# Mutations in a minibinder against a Tenacibaculum VapC family toxin

The starting design was a 69-residue minibinder that rested its third and fourth helices against a largely helical surface of a type II toxin-antitoxin system VapC family toxin from Tenacibaculum. All structures and effects on binding were computed, not measured, and reflect how a predictive model judged each interface.

Target sequence: MAIIKTSNYIVKPNDNFFFDTNVWLHIYAPFSEYNIDKQKKFSSFFEKVIDRDAIIWVNSMVISEIANVIVRDRYKKYKFDNKVFDLKFKDFWKKKEKITAVEDAKSIINLILELDITEQMPDSFNSINIEKDLDKYYGSLDYNDAFITHLCVQKGYLIVTEDADFLDFKHLLTNIIN

Starting binder sequence: SEELDRLVDELVDRAMSENADVVAELTKIPGRGRILRKNAAKKMRRFLKEGRSPREAFNMVTDYFHRVQ

This is the structural model for those sequences.
Amino acid sequence: MAIIKTSNYIVKPNDNFFFDTNVWLHIYAPFSEYNIDKQKKFSSFFEKVIDRDAIIWVNSMVISEIANVIVRDRYKKYKFDNKVFDLKFKDFWKKKEKITAVEDAKSIINLILELDITEQMPDSFNSINIEKDLDKYYGSLDYNDAFITHLCVQKGYLIVTEDADFLDFKHLLTNIIN
Amino acid sequence: SEELDRLVDELVDRAMSENADVVAELTKIPGRGRILRKNAAKKMRRFLKEGRSPREAFNMVTDYFHRVQ
């Protein structure tokens, strides 16, 4: 098992990937502060995955994180643009401007889920045992990353991420890090 | 087959041209144009292989553009 750069990995038909939230955001919703070279590298890798008919698994946690990140970004932009820096998120949620934020999040989610190569991943939450399944990951990784690592190790999926914290687990699975 | 590939490319080009406003919105970010086209082509090919007529496949890809808008 290894750490492999996106530029060095040769995608095979029927490879099974898992893209973390930030990879999806670099492809479909890059924020202005995102590194343009990372945007190009992840988008180019994604094109190769499409071309080869490999599979990208998407779970509910990634979708939830994408939605939250996009809506929170629009809330922060609203506060900056309107000089209402003390506005609480719950009060932004009452404004008509939240509608556009929700529509933006929906558009990105639909772009991901309408791909022919994405599959919605069963999360097996009903069968998880914290001590048995997660303790070796949780603490070094946050809970979502620990849960995903467990599932990807169990299924043999390739994790595509920019997060070097997965280096501690390269002996268990192949990580594709930009 | 080469014939299917040419038909897919022609239909995708036409679908993107006839829906230019929606496509422009979907492809504002650099690189999304190539990705959108690849996804549309993959869908078009699948619909034609499933037995849809070229007109049906065109309409279904047009519907896809509007669903992800």
């Amino acid at each position: 098992m290894a750490i492999i750069k996106t530029s060095n990995y040769i995608v095979k038909p029927n490879d099974n990937f898992f893209f973390d939230t930030n990879v999806w955001l670099h492809i479909y919703a890059p924020f202005s502060e995102y590194n343009i070279d990372k945007q190009k590298k992840f988008s180019s890798f994604f094109e190769k995955v499409i071309d080869r008919d490999a599979i990208i698994w998407v779970n509910s946690m990634v979708i939830s994180e994408i939605a939250n990140v996009i809506v929170r970004d629009r809330y922060k932009k609203y506060k900056f643009d309107n000089k209402v820096f003390d506005l609480k998120f719950k009060d932004f949620w009452k404004k008509k401007e939240k509608i556009t934020a929700v529509e933006d999040a929906k558009s990105i989610i639909n772009l991901i889920l309408e791909l022919d190569i994405t599959e919605q991943m069963p999360d097996s939450f009903n069968s998880i045992n914290i001590e048995k399944d997660l303790d070796k990951y949780y603490g070094s990784l946050d809970y979502n990353d620990a849960f995903i690592t467990h599932l990807c190790v169990q299924k043999g999926y390739l994790i595509v991420t920019e997060d070097a914290d997965f280096l501690d687990f390269k002996h268990l699975l192949t990580n594709i890090i930009n | 087959s080469e014939e299917l590939d040419r038909l897919v490319d022609e239909l995708v080009d036409r679908a993107m041209s006839e829906n230019a406003d929606v496509v422009a919105e979907l492809t504002k970010i650099p690189g999304r144009g190539r990705i959108l086209r690849k996804n549309a082509a993959k869908k078009m090919r699948r619909f034609l292989k499933e037995g849809r007529s070229p007109r049906e496949a065109f309409n279904m890809v047009t519907d896809y553009f509007h669903r992800v808008q």

Along binder helix 3, R34, K38 and K42 formed salt bridges with target E47, D51 and D53, respectively, while binder K43 and R46 both paired with target D116. Binder I35 lay against target Y28, F46 and E47, and binder N39 against target L115. From helix 4, Y64, R67 and V68 gathered around target E114.

Each design was compared with the reference, meaning the best design up to that point.

## 1. K38->R and K42->R

Together, the binder mutations K38->R and K42->R were predicted to diminish binding greatly. The lysines had paired with target D51 and D53, and K42 had also donated a hydrogen bond to the backbone of target I50. Arginine preserves the charge, so its broader guanidinium group may have fitted poorly, but the variant could not be placed reliably and neither mutation could be singled out. The starting design remained the reference.

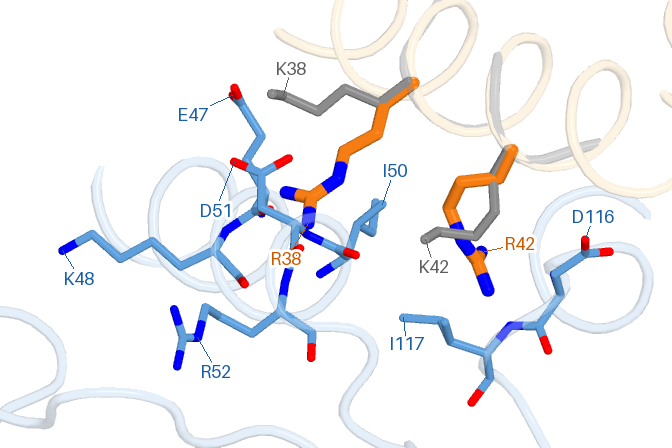
Binder K38->R and K42->R overlaid on the earlier pose near target E47, I50, D51 and D116, with old side chains gray, new ones orange and target residues blue. Each close-up shows one of several predicted models, with close polar atoms joined by dashes; the description keeps to bonds found in a majority of the models.

## 2. K42->R and Y64->R

A design combining K42->R with Y64->R was expected to be a much weaker binder. It altered both the lysine paired with target D53 and the aromatic ring resting on target E114. Although arginine could in principle pair with either acid, no dependable binding geometry emerged, and both mutations were dropped.

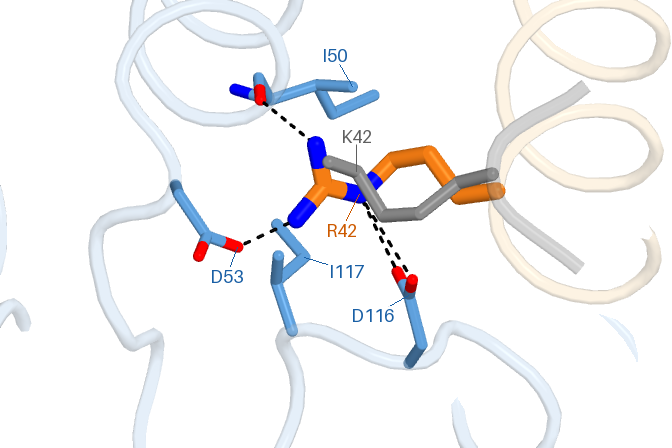
Binder K42->R beside target I50, D53, D116 and I117.

## 3. G31->E and R32->Q

Predicted affinity increased with G31->E and R32->Q. Binder G31 had made no lasting contact, whereas E31 lay against target K40 and S43. At binder position 32, a hydrogen bond to the backbone of target Y28 gave way to one with the backbone of I27. Elsewhere, binder N39 gained a hydrogen bond to target Y28 and binder Q69 a backbone hydrogen bond to target S107, while binder I29 left target P30.

A glutamate near a target lysine plausibly improved charge complementarity, although neither mutation was tested alone. Both were carried forward in the new reference.

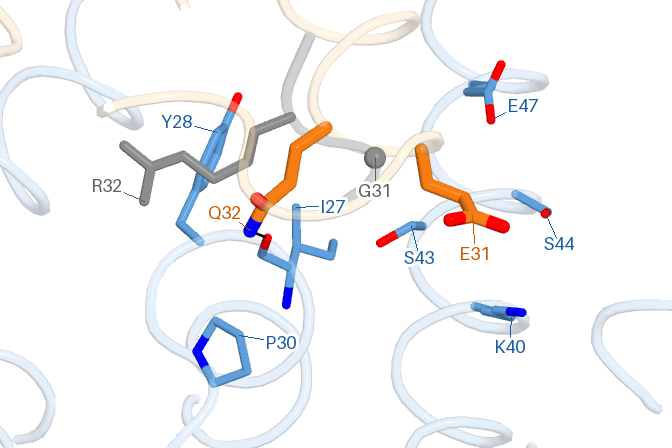
Binder G31->E and R32->Q with target I27, Y28, P30, K40 and S43.

## 4. K42->R

On its own, K42->R was predicted to diminish binding. Arginine kept the salt bridge to target D53 but lost the lysine's hydrogen bond to the target I50 backbone and its contacts with target D116 and I117. Positive charge alone therefore seemed insufficient at this site, and lysine was retained.

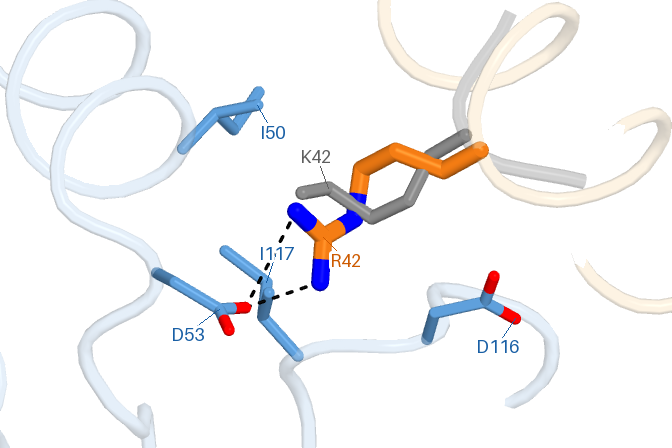
Binder K42->R among target I50, D53, D116 and I117.

## 5. Q32->Y and Y64->H

With Q32->Y and Y64->H, predicted affinity decreased sharply. A bulky ring replaced the glutamine that bonded to the target I27 backbone, and a smaller, more polar ring replaced the tyrosine against target E114. The modelled complex was too uncertain to show which change mattered, and neither was kept.

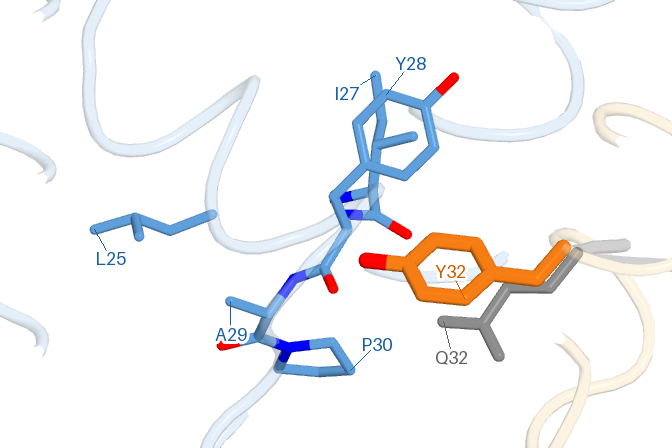
Binder Q32->Y overlaid on the earlier pose near target I27, Y28 and P30.

## 6. R46->E

The R46->E design was expected to be a far weaker binder. Binder R46 had formed a salt bridge with target D116, and the variant found no convincing position on the target. Reversing the charge probably turned that attraction into repulsion. The reference was unchanged.

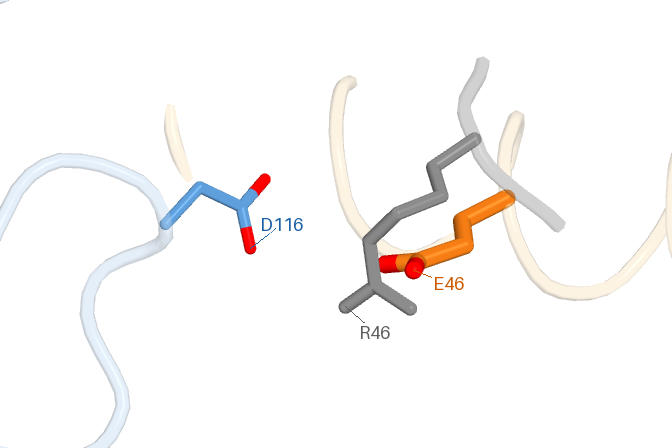
Binder R46->E next to target D116.

## 7. K42->L

Predicted affinity decreased with K42->L. Leucine only grazed target I50, D53, D116 and I117, and its hydrocarbon side chain could supply neither the salt bridge nor the hydrogen bond of lysine. Binder K43 gained contact with target D116, but binder N39 lost its hydrogen bond to target Y28. The missing polar interactions likely explained the result, and the mutation was discarded.

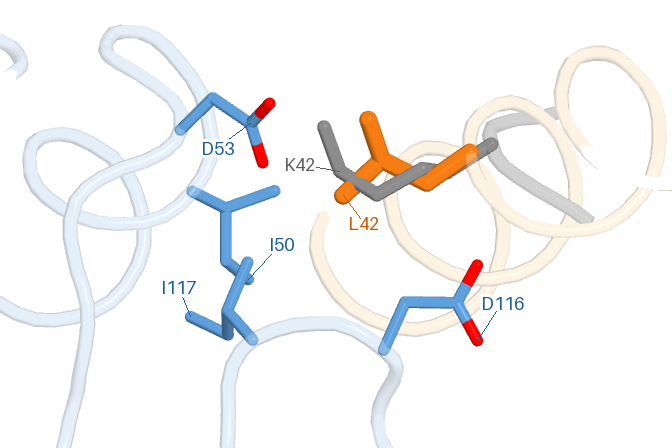
Binder K42->L with target I50, D53, D116 and I117.

## 8. N39->Y

The mutation N39->Y was predicted to diminish binding. Asparagine had touched target L115 and hydrogen-bonded to target Y28. Tyrosine kept the former contact, reached target I50 and bonded to target D116 instead.

Its neighbors also shifted. Binder I35 traded target Y28 for I50, binder I29 met target Q39, and binder K38 gained a salt bridge to target E47. Binder K42, however, lost its hold on the target I50 backbone and D116, suggesting that the large ring made its contacts at the lysine's expense. Tyrosine was not adopted.

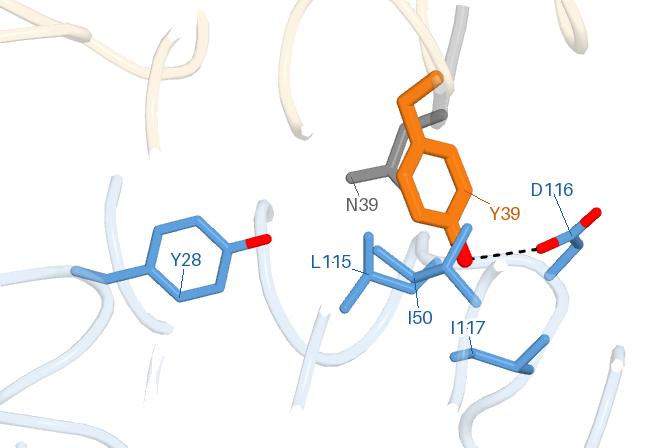
Binder N39->Y near target Y28, I50, L115 and D116.

## 9. K42->A

A weaker binder was expected from K42->A. Alanine scarcely reached target D116 and made neither the salt bridge to target D53 nor the hydrogen bond to target I50. Taken with arginine and leucine, this suggested that the site needed both the reach of lysine and its compact charged tip. Binder K42 stayed.

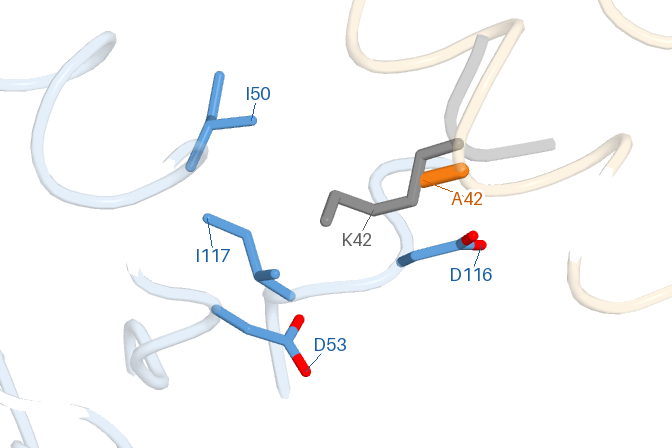
Binder K42->A alongside target I50, D53, D116 and I117.

## 10. K38->D

Introducing K38->D caused a large decrease in predicted affinity. Lysine had stretched across target E47 and I50 and paired with target D51. Aspartate would bring a short, negative side chain between two acids, a likely source of repulsion, although no trustworthy arrangement was obtained. The reference stood.

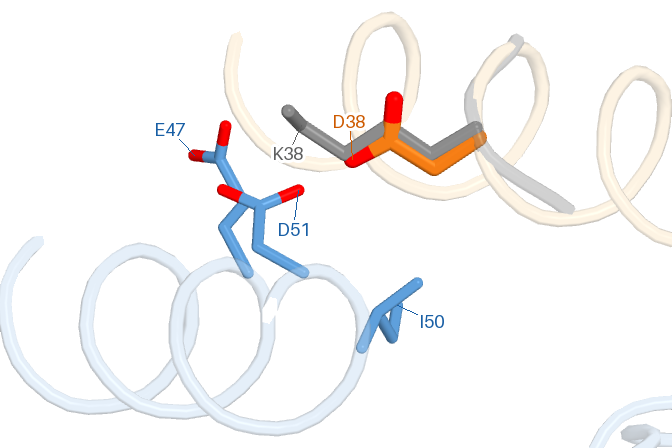
Binder K38->D overlaid on the earlier pose beside target E47, I50 and D51.

## 11. R46->W

Binding was predicted to diminish with R46->W. Tryptophan offers a broad surface but no charge to pair with target D116, and the variant's placement was uncertain. As with glutamate at this position, loss of the salt bridge was a plausible cause. Arginine was kept.

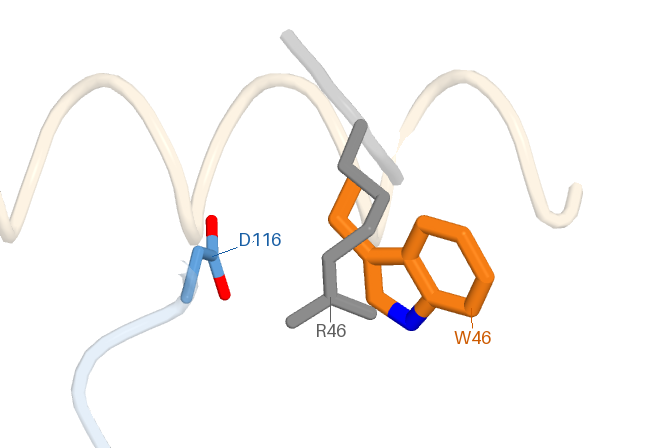
Binder R46->W near target D116.

## 12. K38->I

The design carrying K38->I was expected to bind much more weakly. Isoleucine might have preserved some nonpolar contact with target I50, but it could not pair with target D51, and no well-defined complex resulted. Because a neutral replacement also fared badly, repulsion alone seemed not to explain this position's sensitivity, and the lysine's charge and length probably mattered. The mutation was set aside.

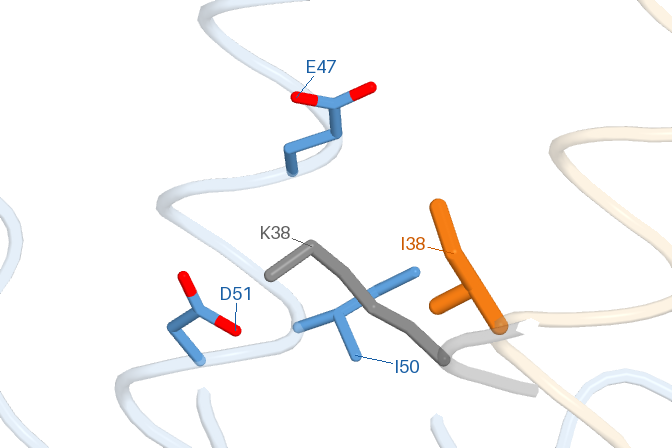
Binder K38->I with target E47, I50 and D51.

## 13. N39->V

The mutation N39->V was predicted to boost binding greatly. Valine stayed against target L115 but gave up the hydrogen bond to target Y28, which also lost contact with binder I35. The contacts alone thus did not explain the gain. A small hydrophobic side chain may have suited the leucine better than a polar amide, without the crowding inferred for tyrosine. This design became the reference.

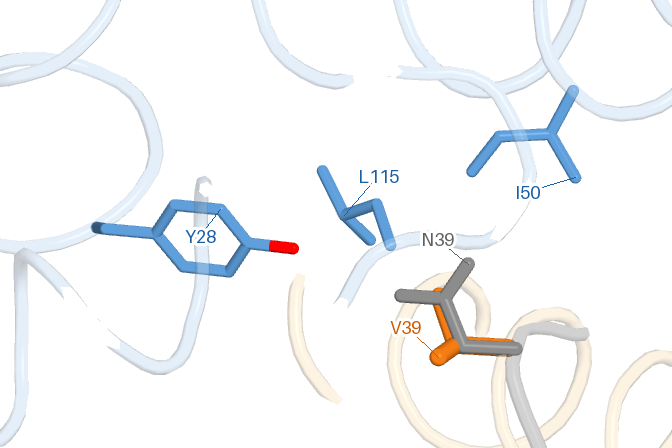
Binder N39->V near target Y28, I50 and L115.

## 14. E31->P and I35->R

Combining E31->P with I35->R decreased predicted affinity steeply. Binder E31 had contacted target K40 and S43, and binder I35 had nestled against target S43, F46 and E47. Proline could have distorted the helix, while arginine would have put a charge beside the phenylalanine ring. Without a reliable structure or separate variants, these explanations could not be distinguished. Neither mutation was retained.

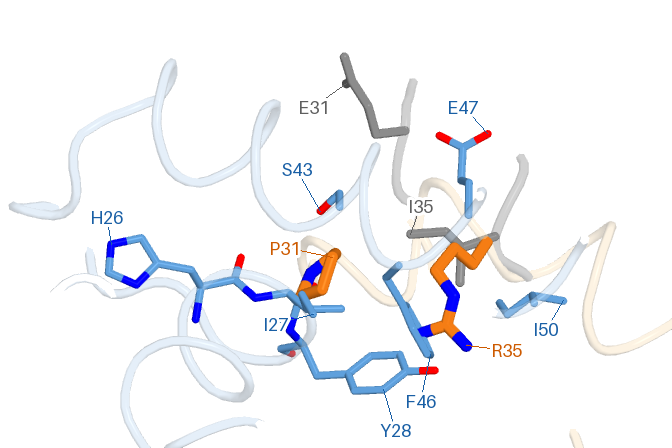
Binder E31->P and I35->R overlaid on the earlier pose near target Y28, S43, F46 and E47.

## 15. Q69->H

With Q69->H, the design was expected to be a stronger binder. The binder's C-terminal glutamine had made a backbone hydrogen bond to target S107, whereas histidine only brushed that residue. These contacts did not account for the improvement. The mutation was carried forward.

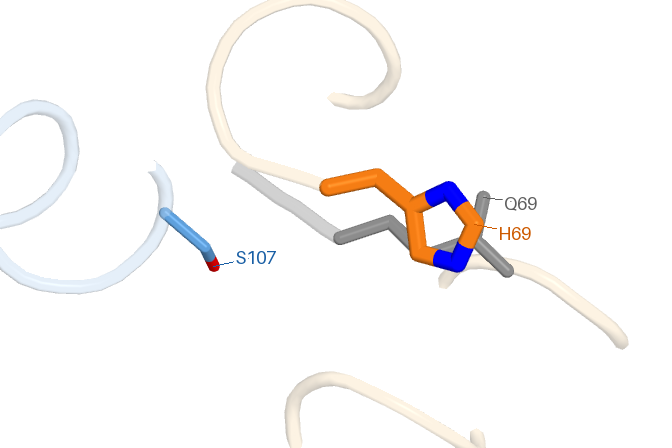
Binder Q69->H beside target S107.

## The final design and what the target favors

Design 15 was the best overall. It carried G31->E, R32->Q, N39->V and Q69->H, had a confidently modelled interface, and was predicted to bind far more strongly than the starting design.

Final binder sequence: SEELDRLVDELVDRAMSENADVVAELTKIPEQGRILRKVAAKKMRRFLKEGRSPREAFNMVTDYFHRVH

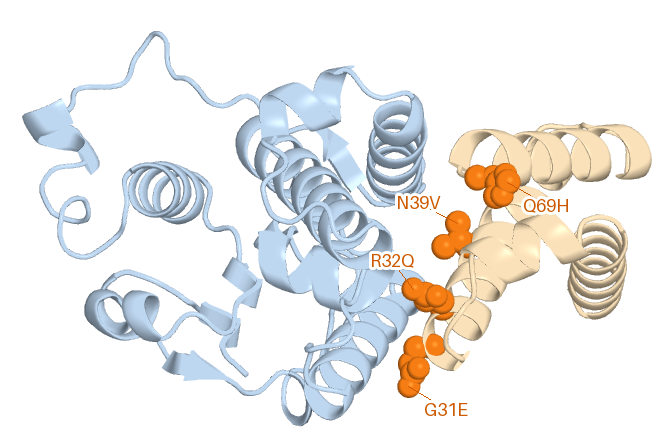
The whole final complex, with the target pale blue, the binder pale orange and side chains that differ from the start shown as orange spheres.

The predictions favored a row of basic side chains on binder helix 3 facing the target's acids: lysine at 38 for target D51, lysine at 42 for target D53 and the I50 backbone, and arginine at 46 for target D116. Binder R34, K43, R67 and V68 also contributed contacts but were never varied.

Beside this charged row, the predictions favored a compact hydrophobic residue, valine, at binder position 39 against target L115. Support for binder E31, Q32, the nonpolar I35 and the aromatic Y64 came only from paired mutations, and the preference for binder H69 lacked a structural explanation. The changes to avoid, according to these predictions, were removing or reversing the charge at binder positions 38 and 46, placing a bulky ring at 39, and replacing K42, even with arginine.